# Changing a minibinder against a DUF5615 domain-containing protein

The target is a DUF5615 domain-containing protein from Chromatiales.

Target sequence: MKVLCDVHMPYRLVNQRRERGVDATHVNRILDGSETKDSEVAAFADANAMVLISKDRDFRDSHFLSGTPARLLRVTLGNLSNTALLALFEEHWDALACALAESPRYVELDSGGVIVFETTAHRTSW

Starting binder: QEEELTEEQKRELRVFKKMIENYKVVGGREEKLRFFAEIERSFRSFPRTKEERRLARRIKRFLQ

The structures and binding effects described here, however plausible, are computed predictions rather than measurements.

## V15→E

For V15→E, the predicted change in binding is a decrease. In the binder's first helix, V15 rests against target D61, F64 and L65, whereas the variant has no reliably placed complex. Glutamate would bring a negative charge next to an aspartate and two hydrophobic side chains, a likely mismatch. The starting design remains the running best.

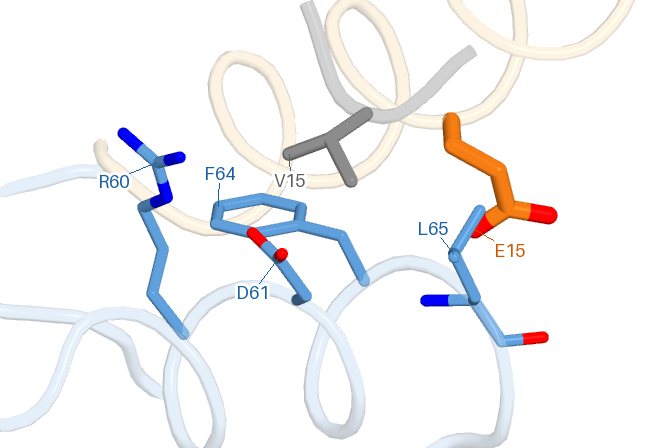
V15→E laid onto the earlier pose near target R60, D61, F64 and L65, with the old side chain gray, the new one orange and target residues blue. Each close-up shows one of several predicted models, with close polar atoms joined by dashes; the text goes by what most predictions agree on, which may be fewer bonds.

## E21→D and V26→K

Together, E21→D and V26→K have a favorable predicted effect on binding. On the binder's strand, V26 forms a backbone hydrogen bond with target V116 and lies against V116 and E118. Lysine keeps these contacts and adds a salt bridge to E118, its hydrocarbon stem supplying packing and its tip a complementary charge.

In the first helix, position 21 goes from no lasting contact to grazing target T120, and binder F16 now meets target R60. The salt bridge is a plausible cause, though neither change is tested alone. Both carry forward.

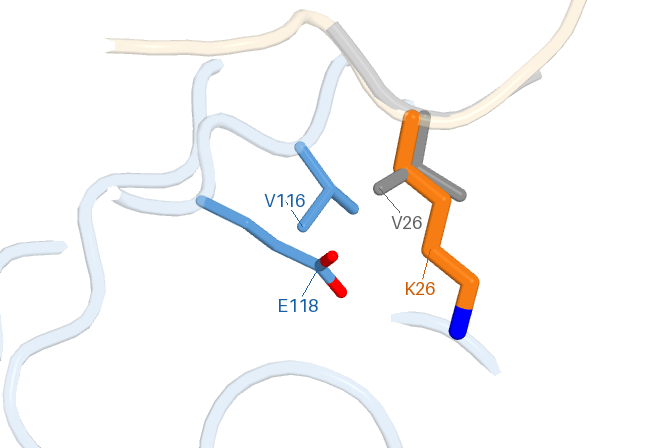
V26→K beside target V116 and E118.

## E12→D and K26→V

With E12→D and K26→V, modelled binding worsens. In the first helix, D12 retains the salt bridges that E12 makes with target R57 and R60, but the shorter side chain puts its charge near target D61. Returning to V26 removes the salt bridge to target E118. Either the repulsion or the lost attraction could account for the decline, and the running best keeps E12 and K26.

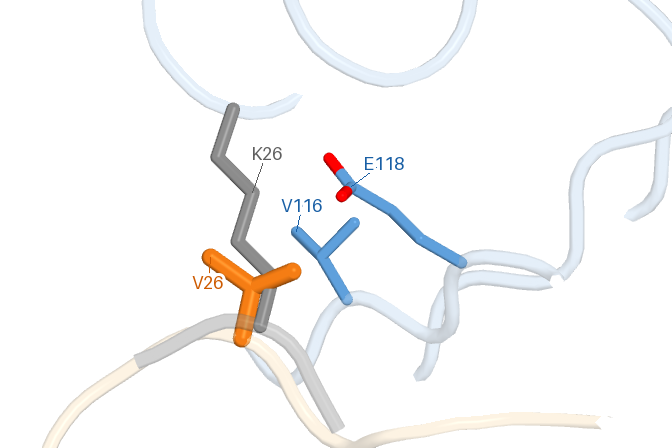
K26→V beside target V116 and E118.

## Y23→G

Predicted affinity after Y23→G is severely compromised. From the binder's strand, Y23 nestles against target F64, F117, E118 and T119. Glycine removes the whole ring and makes the backbone more flexible, and no dependable binding pose emerges. The tyrosine probably serves as an anchor between the target's helix and strand, and it stays.

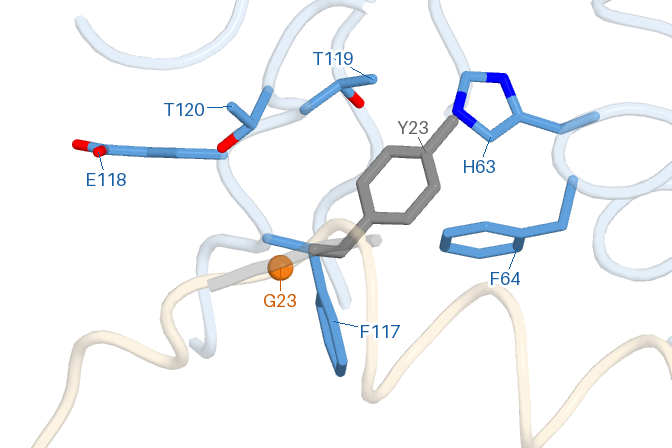
Y23→G among target H63, F64, F117, E118, T119 and T120.

## N22→K and E31→D

The variant with N22→K and E31→D is expected to be a much worse binder. At the end of the first helix, N22 hydrogen-bonds with target T120, including a backbone-to-backbone bond. E31, in the second helix, only brushes target V114 and I115. The variant cannot be positioned with confidence. Asparagine may suit the backbone shape leading into the binder's strand, but the two effects cannot be separated. Neither change is kept.

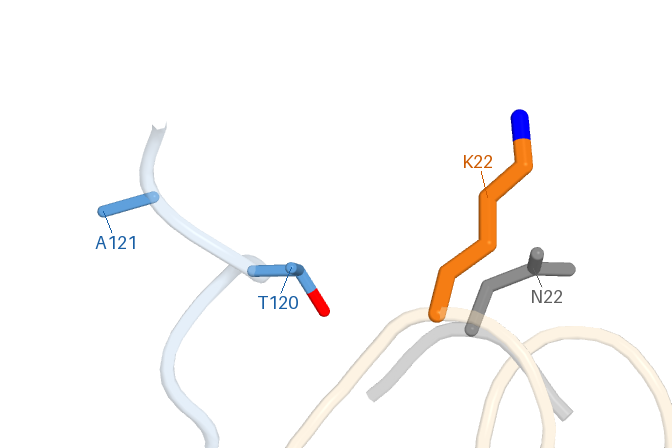
N22→K near target T120 and A121.

## R14→H

Introduced into the running best, R14→H is predicted to loosen binding greatly. R14, in the first helix, makes only glancing contact with target L65, yet the histidine variant has no trustworthy pose. The contacts do not explain so large a loss. R14 is retained.

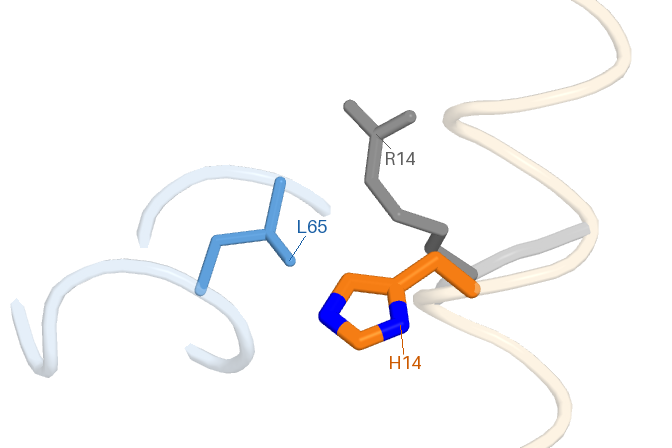
R14→H near target L65.

## E31→Q and L63→F

For E31→Q with L63→F, computed binding strength increases. Where E31 skims target V114 and I115, Q31 sits against target G112 and hydrogen-bonds to its backbone. An amide can donate such a bond, which a charged carboxylate cannot. In the third helix, L63 has no consistent contact, but the larger F63 reaches target F117.

Elsewhere, binder Y23 gains a hydrogen bond and packing with target H63, and binder R11 shifts its packing from target L65 to D61. Binder E12 and F16 lose their salt bridge and packing, respectively, with target R60. Either change could drive the gain, and both join the running best.

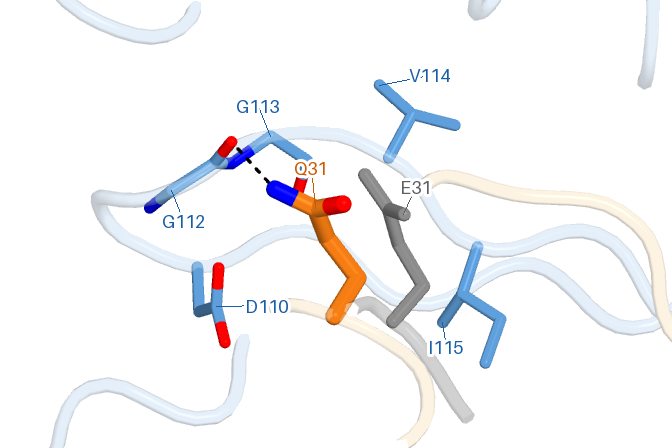
E31→Q, with the old binder laid onto the new pose, near target D110, G112, G113, V114 and I115.

## K18→W and E38→L

The predicted effect of K18→W with E38→L is strongly unfavorable. K18, in the first helix, leans on target F64. E38, in the second, forms salt bridges with target R60 and R74, although it lies near the like charge of target E108. The variant's placement is uncertain. Tryptophan may be too bulky, or leucine may give up more attraction than it relieves repulsion. Both changes are dropped.

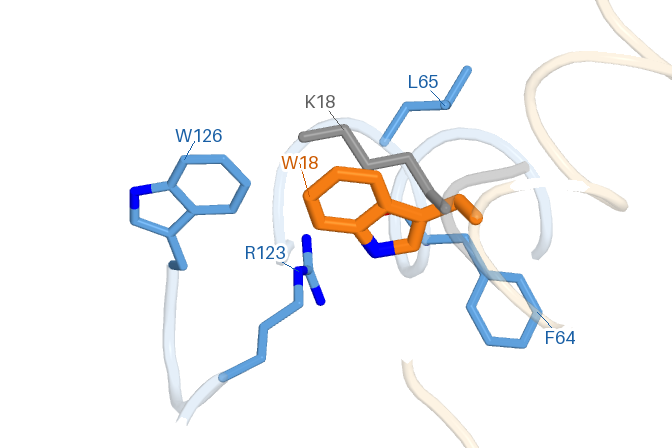
K18→W near target F64, L65, R123 and W126.

## F35→I

With F35→I, modelled binding improves. From the second helix, F35 contacts target E108 and F117, and isoleucine keeps both while adding target I115. Its compact, branched shape may fit this face of the target's sheet better than a flat ring does. Meanwhile, binder R11 returns to target L65, giving up packing on D61 and a salt bridge with D58. I35 carries forward.

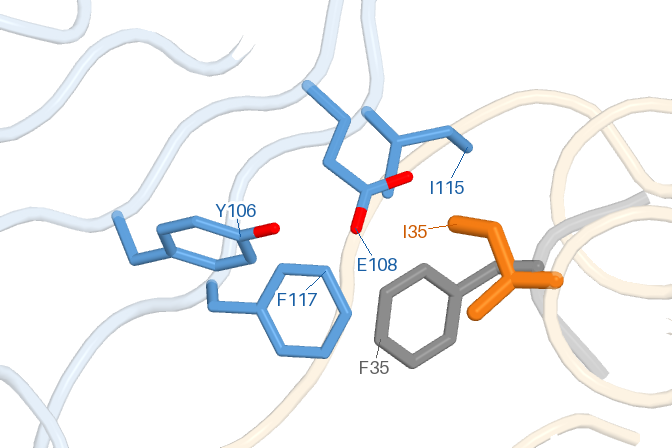
F35→I among target Y106, E108, I115 and F117.

## I35→L

Predicted affinity after I35→L is reduced. Leucine touches the same target residues, E108, I115 and F117, so the contacts alone offer no explanation. The two side chains are equal in size but branch at different carbons, which suggests that exact shape matters here as well as hydrophobicity. The running best keeps I35.

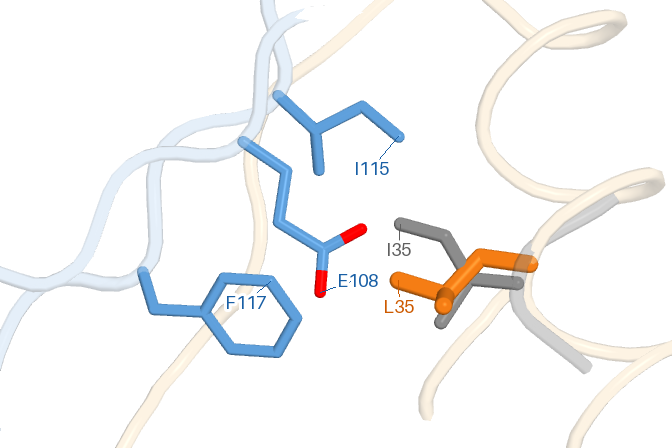
I35→L beside target E108, I115 and F117.

## F16→Y, K24→L, I35→R and F62→Q

Combining F16→Y, K24→L, I35→R and F62→Q is expected to give a far worse binder. On the strand, K24 lies along target E118 and pairs with its backbone, while L24 merely grazes target V116 and E118. R35 loses the packing that I35 provides, and Q62, in the third helix, loses the contact between F62 and target F117. Y16 lacks even the faint contact of F16 with target R60.

The whole pose shifts. Binder M19 meets target R60 and binder N22 pairs with target E118, while binder Y23 loses its hydrogen bond to target H63 and its packing on F64 and E118. Placing polar side chains at a hydrophobic patch is a plausible cause, but no single change can be blamed. None is kept.

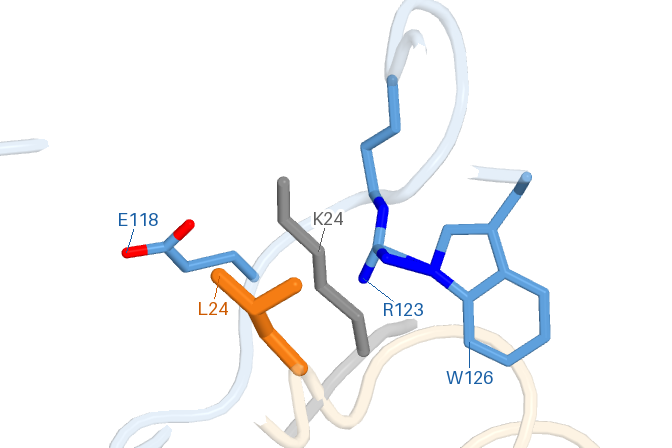
K24→L near target E118, R123 and W126.

## Q9→L and K24→G

Built into the running best, Q9→L and K24→G are predicted to weaken binding sharply. Q9, in the first helix, has no stable contact with the target, whereas K24 holds target E118 through both backbone bonding and packing. No convincing pose is found for the variant. Glycine generally favors strands poorly and may loosen this one, though L9 could also contribute. The running best is unchanged.

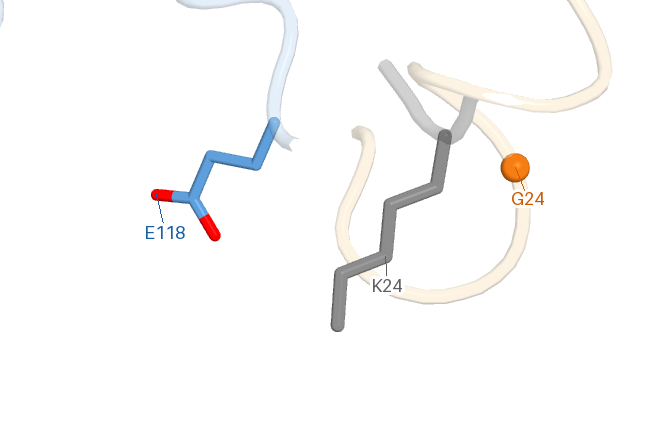
K24→G beside target E118.

## F16→L, D21→E, G28→T and R54→E

For F16→L, D21→E, G28→T and R54→E together, the predicted change in binding is an increase. L16 in the first helix and T28 in a loop lose their predecessors' slight contacts with target R60 and I115, respectively. Position 21 trades a light touch on target R123 for one on T120, and position 54, in the third helix, stays out of steady contact.

The clearer differences lie elsewhere. Binder E12 regains its salt bridge with target R60, and binder R11 leaves target L65 to bridge with D58 and rest on D61. Binder Q31 and I35 stop packing against target G112 and E108, respectively. The benefit may therefore be indirect, and it cannot be assigned to one change. All four carry forward.

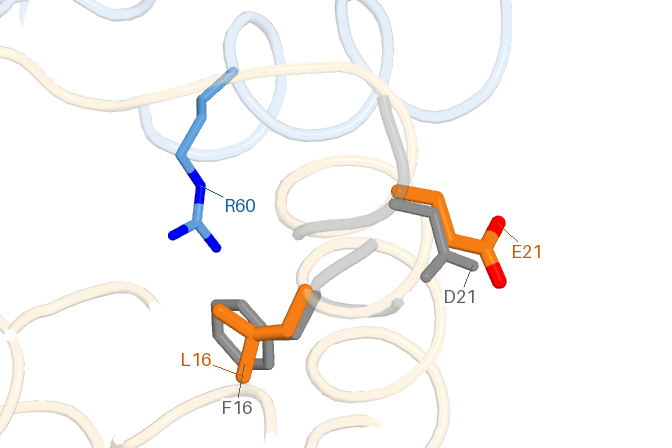
D21→E and F16→L, shown with target R60.

## F36→W and F46→R

F36→W and F46→R have essentially no predicted effect on binding. Position 36 is in the second helix and position 46 in a loop, and neither engages the target before or after, which probably explains the tolerance. The running best keeps both phenylalanines.

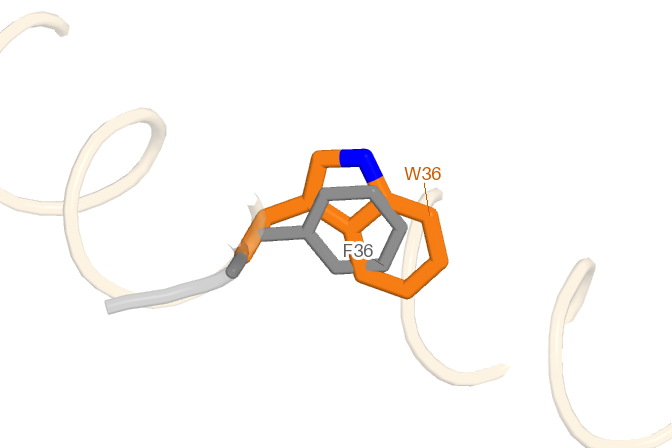
F36→W, with no target residue close enough to draw.

## K24→G and P47→K

With K24→G and P47→K, modelled binding worsens. G24 preserves the backbone hydrogen bond with target E118 but loses the lysine's packing against it. Loop position 47 makes no persistent contact as either residue. Every variant that replaces K24 has fared worse, which suggests that its side chain matters, although each carries other changes too. Neither change is adopted.

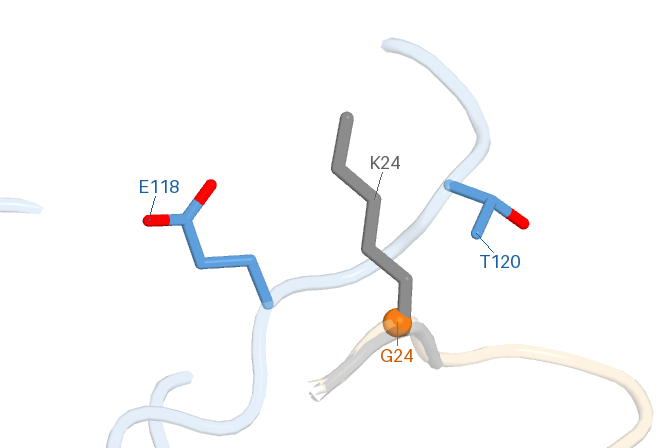
K24→G near target E118 and T120.

## E2→K and P47→K

Predicted affinity after E2→K and P47→K is about the same. Both positions lie in binder loops, without steady target contacts in either form, and the running best stays as it is. Since P47→K is tolerated here, K24→G is the likelier cause of the previous variant's decline.

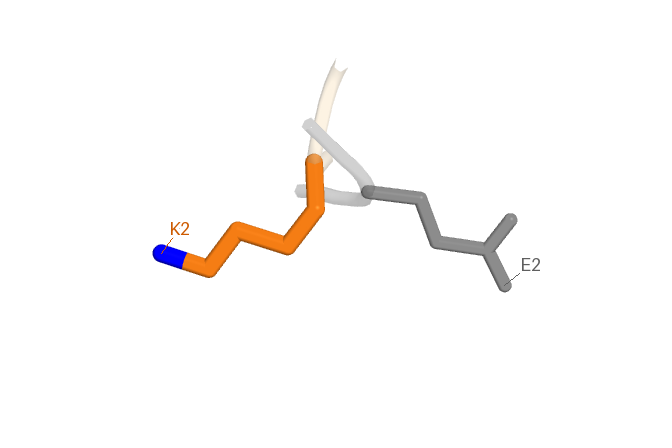
E2→K, with no target residue close enough to draw.

## The final design

The overall best is the variant that introduces F16→L, D21→E, G28→T and R54→E. Relative to the start, it carries F16→L, V26→K, G28→T, E31→Q, F35→I, R54→E and L63→F, with position 21 back at glutamate. It is predicted to bind far better than the starting design, and its interface is modelled with confidence.

Final binder: QEEELTEEQKRELRVLKKMIENYKVKGTREQKLRIFAEIERSFRSFPRTKEERELARRIKRFFQ

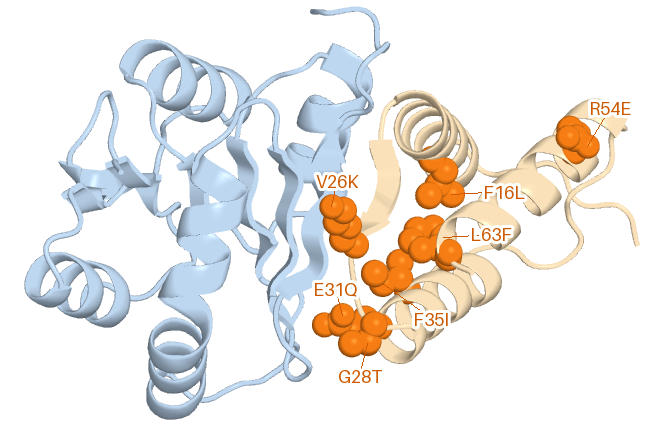
The whole final complex, with the target pale blue, the binder pale orange and side chains that differ from the start as orange spheres.

## What this target wants from a binder

The predictions favor a binder that pairs its backbone with the target's, with binder N22, K24 and K26 bonding to target T120, E118 and V116, respectively. Lysines at 24 and 26 both lie against target E118, and K26 also complements its charge.

They also favor hydrophobic cover for target F64 and F117. Binder Y23 and M19 touch both, with the tyrosine also hydrogen-bonding to target H63. Binder V15 and K18 adjoin target F64, while binder V25, F62 and F63 gather around target F117. Beside target I115, isoleucine is the best residue tried at binder position 35, and a neutral amide at 31 bonds to the target's backbone at G112 and V114.

Around this core, the model pairs opposite charges: binder E8 and E12 with target R57 and R60, binder R11 with target D58 and D61, and binder R34 with target D110.

The predictions argue against glutamate at binder position 15, glycine at 23 and probably 24, leucine at 35 and, for unclear reasons, histidine at 14. With less certainty, because the changes come in combinations, they also discourage polar residues at 35 and 62, shortening E12, and replacing K18, N22 or E38.